The target is a peptidyl-prolyl cis-trans isomerase from Sphingomonadales.

Target sequence: MARGERPISPLRIALLLLQAAPIQAPAAEAPLSSVTTASGLRFEVLQVGTGRRPRPGDAVLVTYVGRLADGTIFDSATRPVGLSVSGAIPGFTEALLLMNEGGRYRFVIPARLAYGTRGRPGVVPPNSALDFTLSLLRVGRPAAAH

Starting minibinder sequence: DDERFEYFERFVRHQNRLRDELDRQGAPPEERRRLYRQLYEEFKRASGNPDALAFYRQPPDLFFPPDGDDQ

Computed backbone of the complex, before any changes:
């Protein structure tokens, strides 16, 4: 089946989902207009960014709220903070690579792309998926060019 | 704000170089964790600008791949 060769381009998905999601905002709790990547990361575009896309090795400036399945906030940055794209947990890194500067996305990161079966004692239970809302405020200069 | 971010960009470049060197050496996970933390703490201490590294209070696992060798 030719359509199954690659799930869908992240860029095309972001554009399509943005156009669909912000327009209708259905009254009932709509099914997520989200996409699952091959790694199992789910994402939903809340706002499409128009700037640069992060690359591995970049620094970024973000805000985010991270929640457990029960809604508990386990981590947040409500004021801008810097992050290393390659220094984050795998699912968060993949999420950043899907975004453009100026974007806001929701990500659901499966446990194996986060803290796995061990979790983080006292913070994240074993086998926890993580629900992030993430705003990408700034993408630093390409690391290789300078 | 721009100066804070530029300082963090410098930190990230050092982190990338350290990662590349440790990969070439085949460094064990315990040594990697120690050196990444040392670099992070050195930049935090030297900056005088903790806002660029405000998330340094986050557990280091957010900034480093999970690794089970410690426990």
């Amino acid at each position: 089946m030719a359509r199954g060769e690659r799930p869908i381009s992240p860029l095309r998905i972001a554009l399509l989902l943005l156009q669909a999601a912000p327009i209708q905002a259905p009254a009932a709790e709509a099914p997520l207009s989200s996409v699952t990547t091959a790694s199992g990361l789910r994402f939903e575009v809340l706002q499409v960014g128009t700037g640069r896309r992060p690359r591995p090795g970049d620094a970024v400036l973000v805000t985010y709220v991270g929640r457990l399945a029960d809604g508990t906030i386990f981590d947040s940055a409500t004021r801008p903070v810097g992050l290393s794209v390659s220094g984050a947990i795998p699912g968060f890194t993949e999420a950043l690579l899907l975004m453009n500067e100026g974007g806001r996305y929701r990500f659901v990161i499966p446990a194996r792309l986060a803290y796995g079966t061990r979790g983080r004692p006292g913070v994240v239970p074993p086998n926890s998926a993580l629900d992030f809302t993430l705003s990408l405020l700034r993408v630093g200069r390409p690391a290789a060019a300078h | 704000d721009d100066e804070r971010f530029e300082y963090f960009e410098r930190f990230v470049r050092h982190q990338n170089r350290l990662r590349d060197e440790l990969d070439r050496q085949g460094a064990p996970p315990e040594e990697r964790r120690r050196l990444y933390r040392q670099l992070y703490e050195e930049f935090k201490r030297a900056s005088g600008n903790p806002d660029a590294l405000a998330f340094y209070r986050q557990p280091p696992d957010l900034f480093f791949p999970p690794d089970g060798d410690d426990q």

All structures and binding effects here are computed predictions, and none has been tested by experiment.

## Design 1: V12K

Q: The starting binder is the first template. Its V12, in the first helix, rests against target A59 and S84. What does V12K do?

A: Predicted binding is greatly reduced, and the binder cannot be placed reliably. A long, charged lysine probably suits this spot less well than a compact, nonpolar valine.

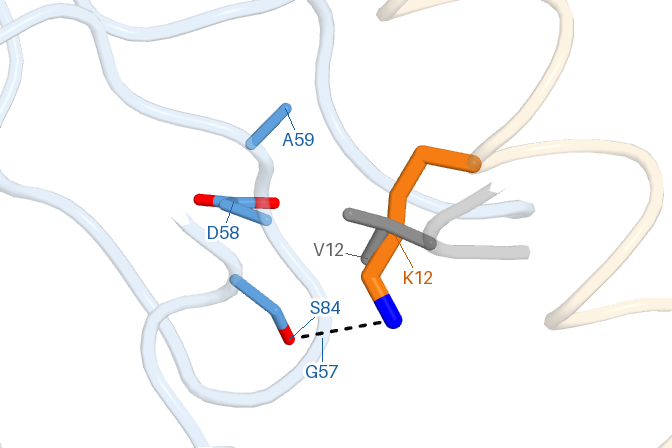
V12K near target G57, D58, A59 and S84, with the old side chain gray, the new one orange and target residues blue. In every panel, a dashed line is a polar contact in that particular model; the text counts only contacts that most of the models share.

## Design 2: P59F

Q: Binder loop residue P59 has no consistent contact with the target. How does P59F fare?

A: The modelled interaction gets much weaker, with no dependable pose. Lost contacts cannot explain this, but proline may help shape the loop.

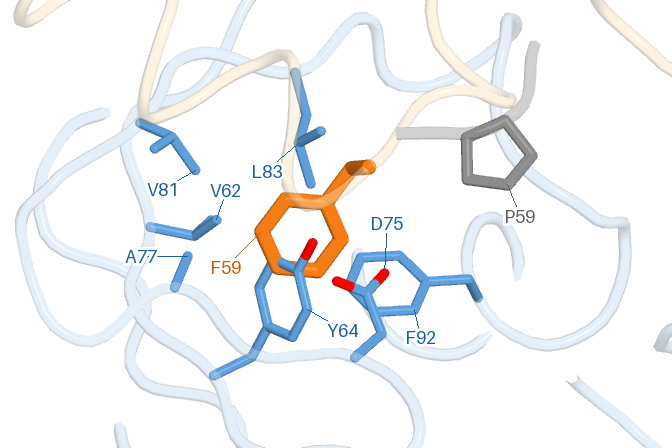
P59F, overlaid on the template's pose, near target Y64, D75, V81 and L83.

## Design 3: E6D and E9P

Q: In the binder's first helix, E6 grazes target R141. E9 lies against target G140 and forms a salt bridge and a backbone hydrogen bond with R141. What follows from E6D with E9P?

A: This is expected to be a much weaker binder, and its position is uncertain. Proline may disrupt the helix, though the two mutations cannot be judged separately.

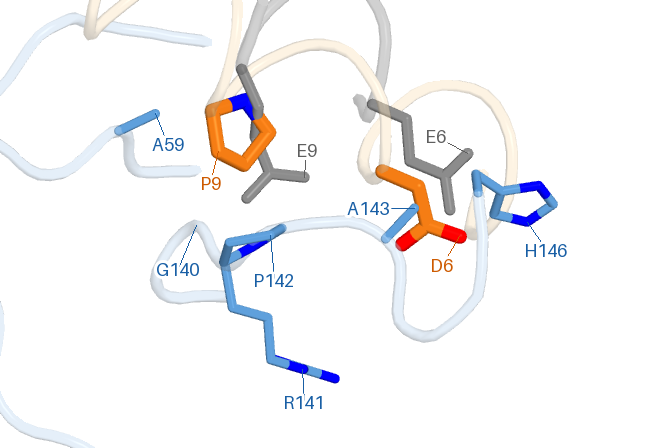
E6D and E9P beside target G140, R141 and P142.

## Design 4: F5L and N16Q

Q: Binder F5 sits among target A59, V60, L61, R138 and G140. Further along the helix, N16 hydrogen-bonds to the backbone of target G57. What happens with F5L and N16Q?

A: Predicted binding is sharply reduced, and no convincing complex emerges. Leucine may underfill the ring's site, or glutamine may be too long for the hydrogen bond.

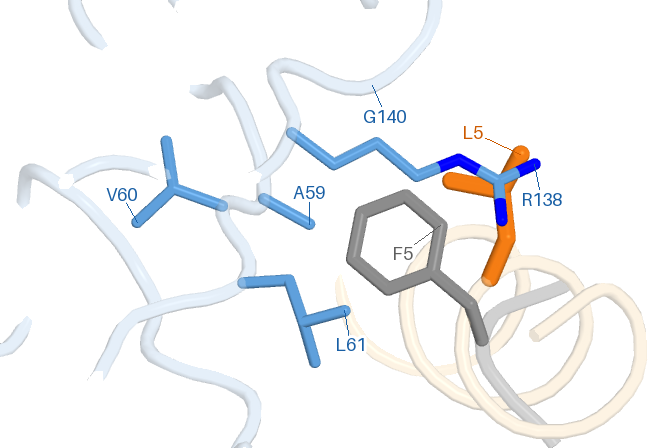
F5L, overlaid on the template's pose, among target A59, V60, L61, R138 and G140.

## Design 5: N16Y and L62V

Q: Binder N16 bonds to the backbone of target G57, and loop residue L62 brushes target G87. How do N16Y and L62V affect the interaction?

A: The modelled interaction gets weaker. Y16 contacts target G57 and S86 and hydrogen-bonds to the S86 backbone, while V62 still brushes G87. The binder shifts, however, and its F55 leaves target G82. Accommodating the larger ring may cost contact elsewhere.

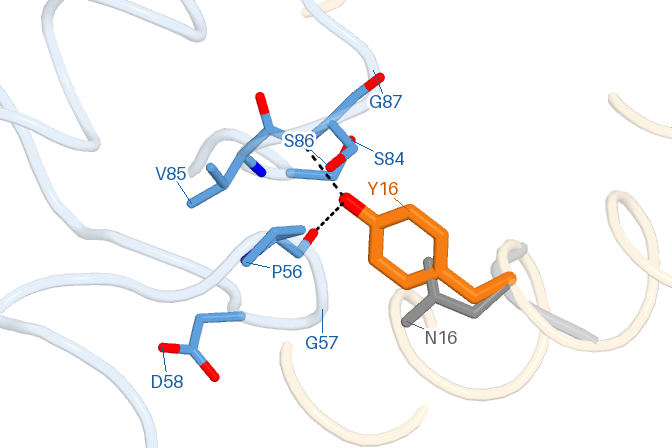
N16Y near target G57, S84 and S86.

## Design 6: Q71W

Q: Q71, the binder's last residue, only skims target R118. What does Q71W change?

A: Predicted binding is essentially unchanged, so the template stays. W71 lies against target R118, but a contact from a presumably mobile tail may add little.

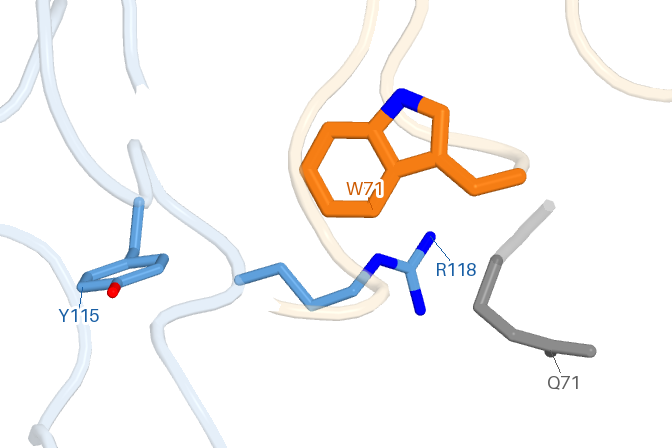
Q71W near target Y115 and R118, with the template overlaid on the new pose.

## Design 7: E9V and F55L

Q: Binder E9 contacts target G140 and pairs with R141, while loop residue F55 rests on target V81 and G82. What comes of E9V with F55L?

A: This is expected to be a much stronger binder, and it becomes the template. V9 gives up the bonds to target R141 and nestles against G140 and P142. L55 touches target L61 and makes a backbone-to-backbone hydrogen bond with G82. Binder V12 and R13 also reach target P142. Compact nonpolar side chains may let both helix and loop sit closer, though neither mutation can be credited alone.

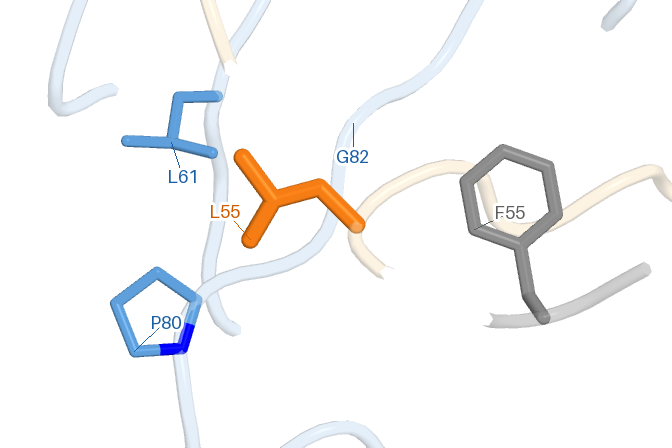
F55L near target L61, P80 and G82, with the previous template overlaid on the new pose.

## Design 8: R57P and P65D

Q: In this template, binder loop residue R57 forms a salt bridge with target D75, hydrogen-bonds to Y64, lies along V81 and L83, and pairs backbones with G82. Binder P65 has no lasting contact. What do R57P and P65D do?

A: Predicted binding is reduced. P57 keeps only the contact with target V81, D65 finds no partner, and binder Y56 gains contact with target G82. Proline lacks arginine's charge and backbone NH, which could matter, but P65D may also contribute.

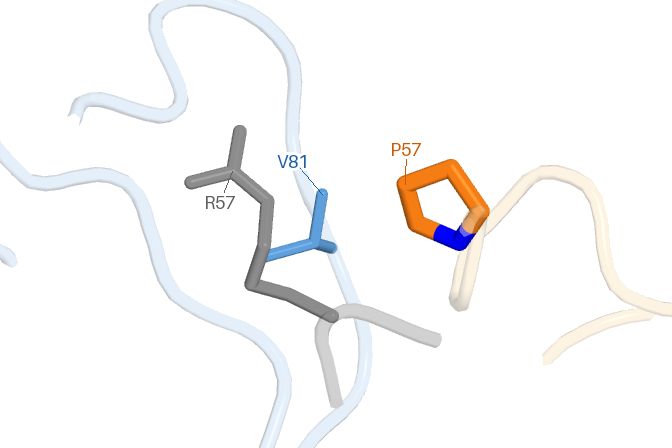
R57P beside target V81, with the template overlaid on the new pose.

## Design 9: R57L and F63I

Q: Binder R57 holds its network around target Y64 and D75, and loop residue F63 rests on target G87. How does R57L with F63I compare?

A: The modelled interaction gets weaker. L57 retains only target L83, and I63 loses steady contact. The binder moves, separating its L55 from target L61 and G82. New bonds from binder Q15 to target S84 and binder D70 to target R118 apparently do not compensate. Arginine's polar bonds may help anchor the loop, although F63I clouds that inference.

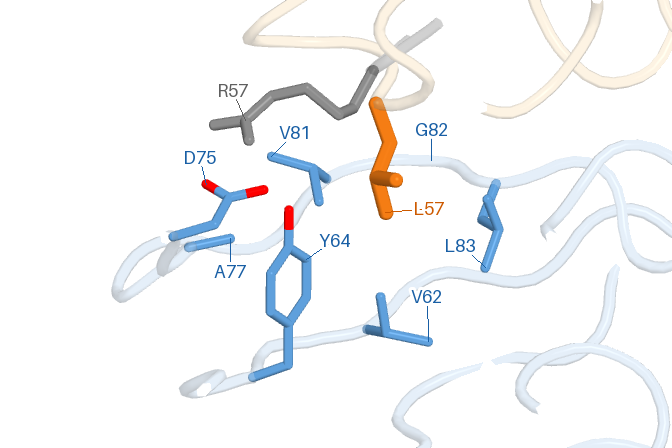
R57L among target Y64, D75, V81 and L83.

## Design 10: F8Y and L62P

Q: Binder F8, in the first helix, contacts target A59, G82 and L83, and L62 lies on target G87 and A88. What is the effect of F8Y and L62P?

A: The result is expected to be a weaker binder. Y8 keeps the ring contacts and adds a hydrogen bond to the backbone of target S84. P62 instead meets target R120, its backbone bonding to Y115 and R120. Binder Y56 gains target G82 and binder F63 gains target F92 and F132, but binder L55 loses target L61. The loop's rearrangement may cost more than these contacts return.

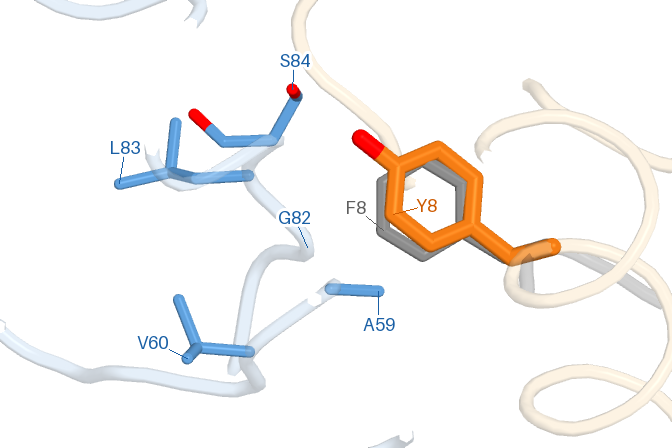
F8Y beside target A59, G82, L83 and S84.

## Design 11: F5Y and F8W

Q: Binder F5 now touches target A59 to L61 and R138 to G140, while F8 covers target A59, G82 and L83. What happens with F5Y and F8W?

A: The modelled interaction gets far weaker, leaving no trustworthy pose. One or both sites may lack room for a larger, more polar aromatic side chain.

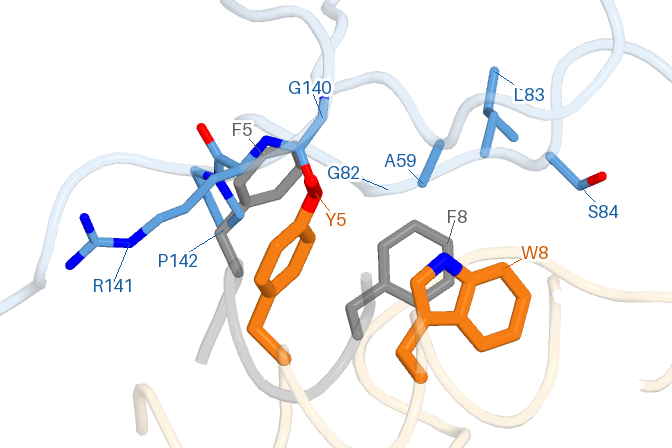
F5Y and F8W near target A59, G82, L83 and G140.

## Design 12: F5L and E6D

Q: Binder F5 spans the target stretches around L61 and G140, and E6 now forms a salt bridge with target R138. How do F5L and E6D fare?

A: Predicted binding is greatly reduced. L5 reaches only target L61 and R138, and D6 loses the salt bridge. The pose shifts, and binder Q15 hydrogen-bonds to target S84. Both replacements are probably too short to maintain the old contacts.

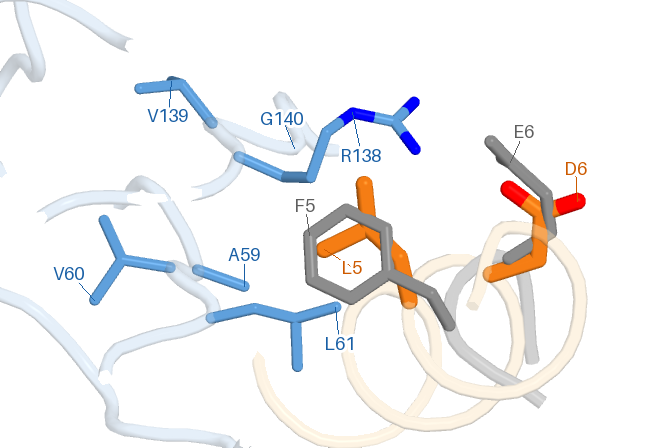
F5L and E6D near target V60, L61, R138 and G140.

## Design 13: Y56L and L62P

Q: In the binder's loop, Y56 lightly touches target G82, and L62 rests on target G87 and A88. What follows from Y56L with L62P?

A: The modelled interaction gets weaker. L56 still grazes target G82, but P62 holds no regular contact. Both designs with L62P lose the leucine's contacts, suggesting that they help, though each carries a second mutation.

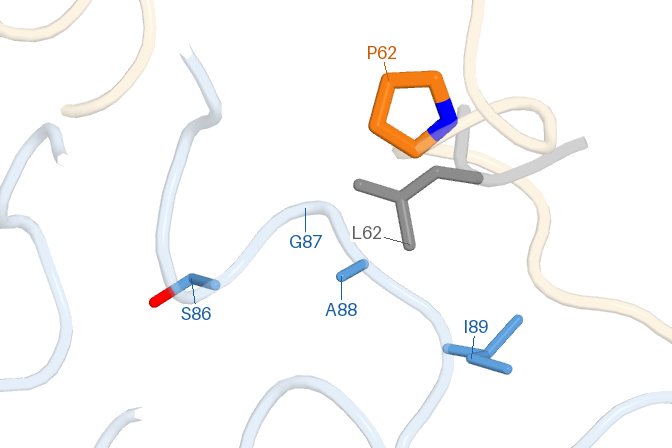
L62P near target S86, G87, A88 and I89.

## Design 14: F5G and F63M

Q: Binder F5 fills the site around target V60, L61 and R138, and F63 contacts target G87. What do F5G and F63M do?

A: This is expected to be a far weaker binder, with no reliable placement. Glycine removes the ring and tends to destabilize helices, making it the likelier cause, although F63M is not tested alone.

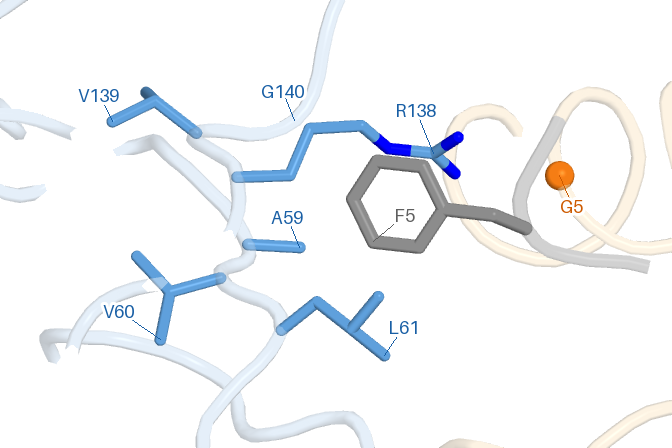
F5G among target A59, V60, L61, R138 and G140.

## Design 15: P65D

Q: Binder loop residue P65 makes no persistent target contact. What does P65D do by itself?

A: Predicted binding is reduced. D65 makes no steady contact either, so the cause may be lost loop stiffness. This also means that the result of design 8 cannot be assigned to R57P alone.

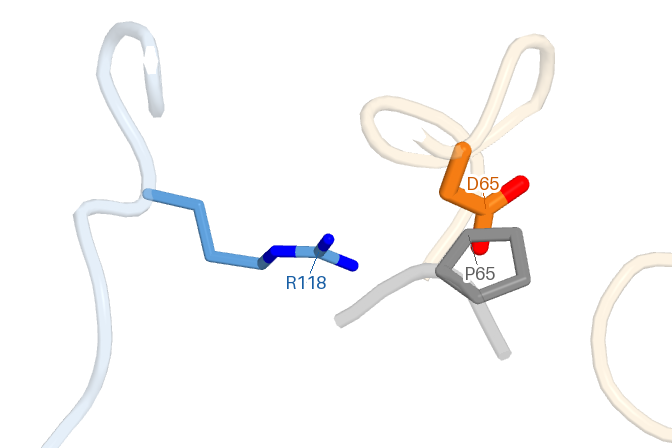
P65D with target R118.

## Design 16: R19Q and D67Y

Q: Binder R19, in the first helix, brushes target S84 and S86, while loop residue D67 has no regular partner. How do R19Q and D67Y compare with the template?

A: The modelled interaction gets weaker. Neither Q19 nor Y67 engages the target consistently, and the small change in contacts offers no clear explanation.

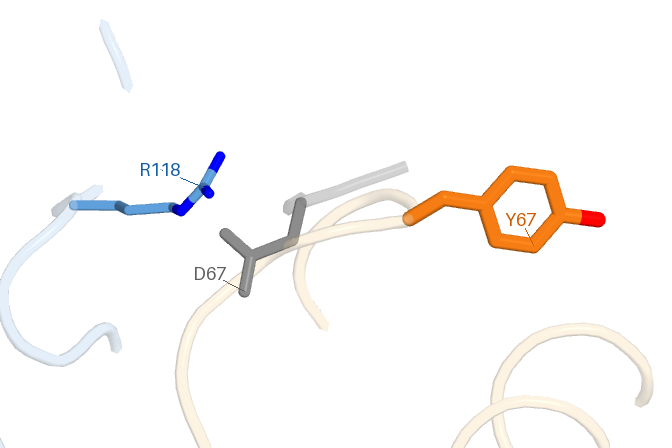
D67Y with target R118.

## Design 17: F64L

Q: Binder loop residue F64 has no stable contact with the target. What is the effect of F64L?

A: Predicted binding is improved, and this design becomes the template. L64 just reaches target R118. Binder R19 settles against target S86, while binder V12 loses target P142. The benefit may be indirect, with a smaller side chain letting the loop sit more comfortably.

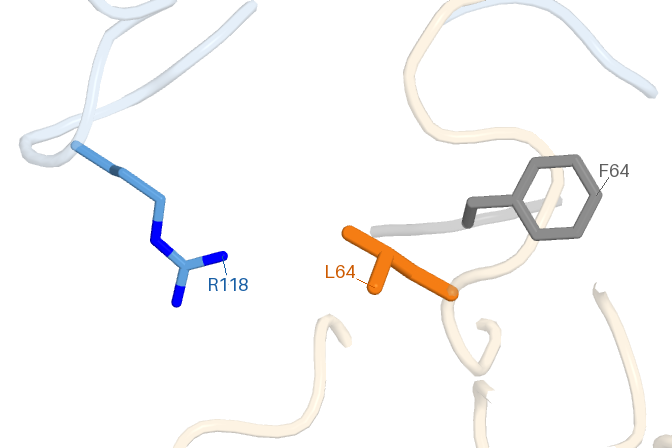
F64L with target R118.

## Design 18: R10A and P66A

Q: Neither binder R10, in the first helix, nor P66, in the loop, steadily touches the target in this template. What happens with R10A and P66A?

A: This design is expected to be a weaker binder. Neither alanine makes a lasting contact. Binder V12 regains target P142, and binder R19 leaves target S86. The contacts explain little, but losing proline may loosen the loop.

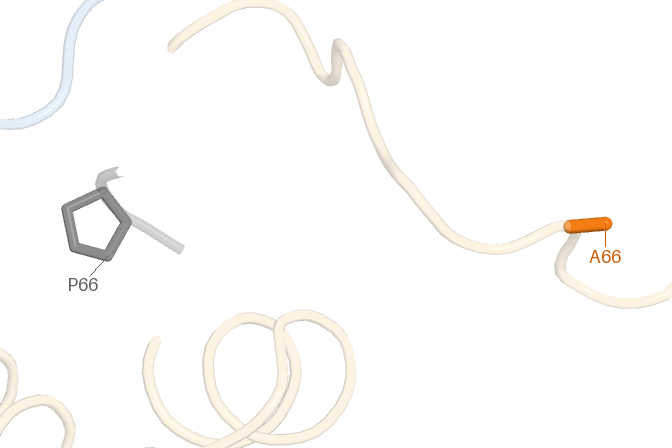
P66A, with the template overlaid on the new pose and no target residue near enough to draw.

## Design 19: V12S

Q: Binder V12 sits against target A59 and S84. What does V12S do?

A: The modelled interaction gets much weaker. S12 hydrogen-bonds to target S84 but gives up valine's packing. Binder N16 also bonds to target S84, binder P66 and D67 reach target Y115 and R118 respectively, and binder P60 loses target R120. Together with V12K, this suggests that the site needs a compact nonpolar group.

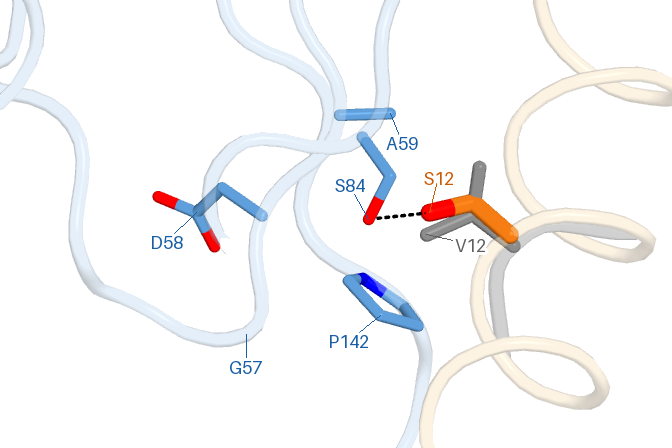
V12S near target A59, S84 and P142.

## What the predictions favor

The best overall is design 17, which carries E9V, F55L and F64L and is expected to be a much stronger binder than the starting design.

Final sequence: DDERFEYFVRFVRHQNRLRDELDRQGAPPEERRRLYRQLYEEFKRASGNPDALALYRQPPDLFLPPDGDDQ

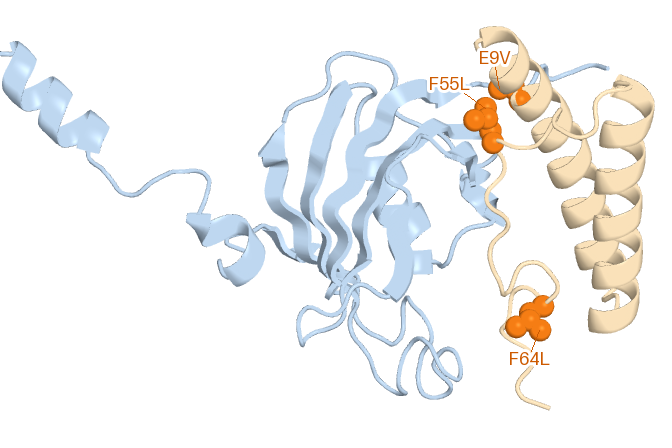
The final complex, with the target pale blue, the binder pale orange and side chains that differ from the start as orange spheres.

On the binder's first helix, the predictions favor a nonpolar face: phenylalanine at 5 against target V60, L61 and R138 to G140, phenylalanine at 8 against A59, G82 and L83, valine at 9 against G140 and P142, and valine at 12 against A59 and S84. Polar binder residues surround it. D2 and E6 pair with target R138, N16 bonds to the backbone of target G57, and R13 and R17 hold the target's tail at A143 and H146.

In the binder's loop, they favor leucine at 55 beside target L61 and G82, arginine at 57 reaching target Y64 and D75, and leucine at 64. Binder P60 adds contact with target Y115 and R120. The evidence is most direct at binder positions 12, 59, 64 and 65, which were mutated singly, while the preferences at 5, 8, 9, 55 and 57 rest on paired mutations.

The predictions argue against lysine or serine at binder position 12, resizing the rings at 5 and 8, stripping away R57's polar bonds, and replacing P59 or P65 merely because they lack target contacts. An extra hydrogen bond is a poor reason to give up close nonpolar packing.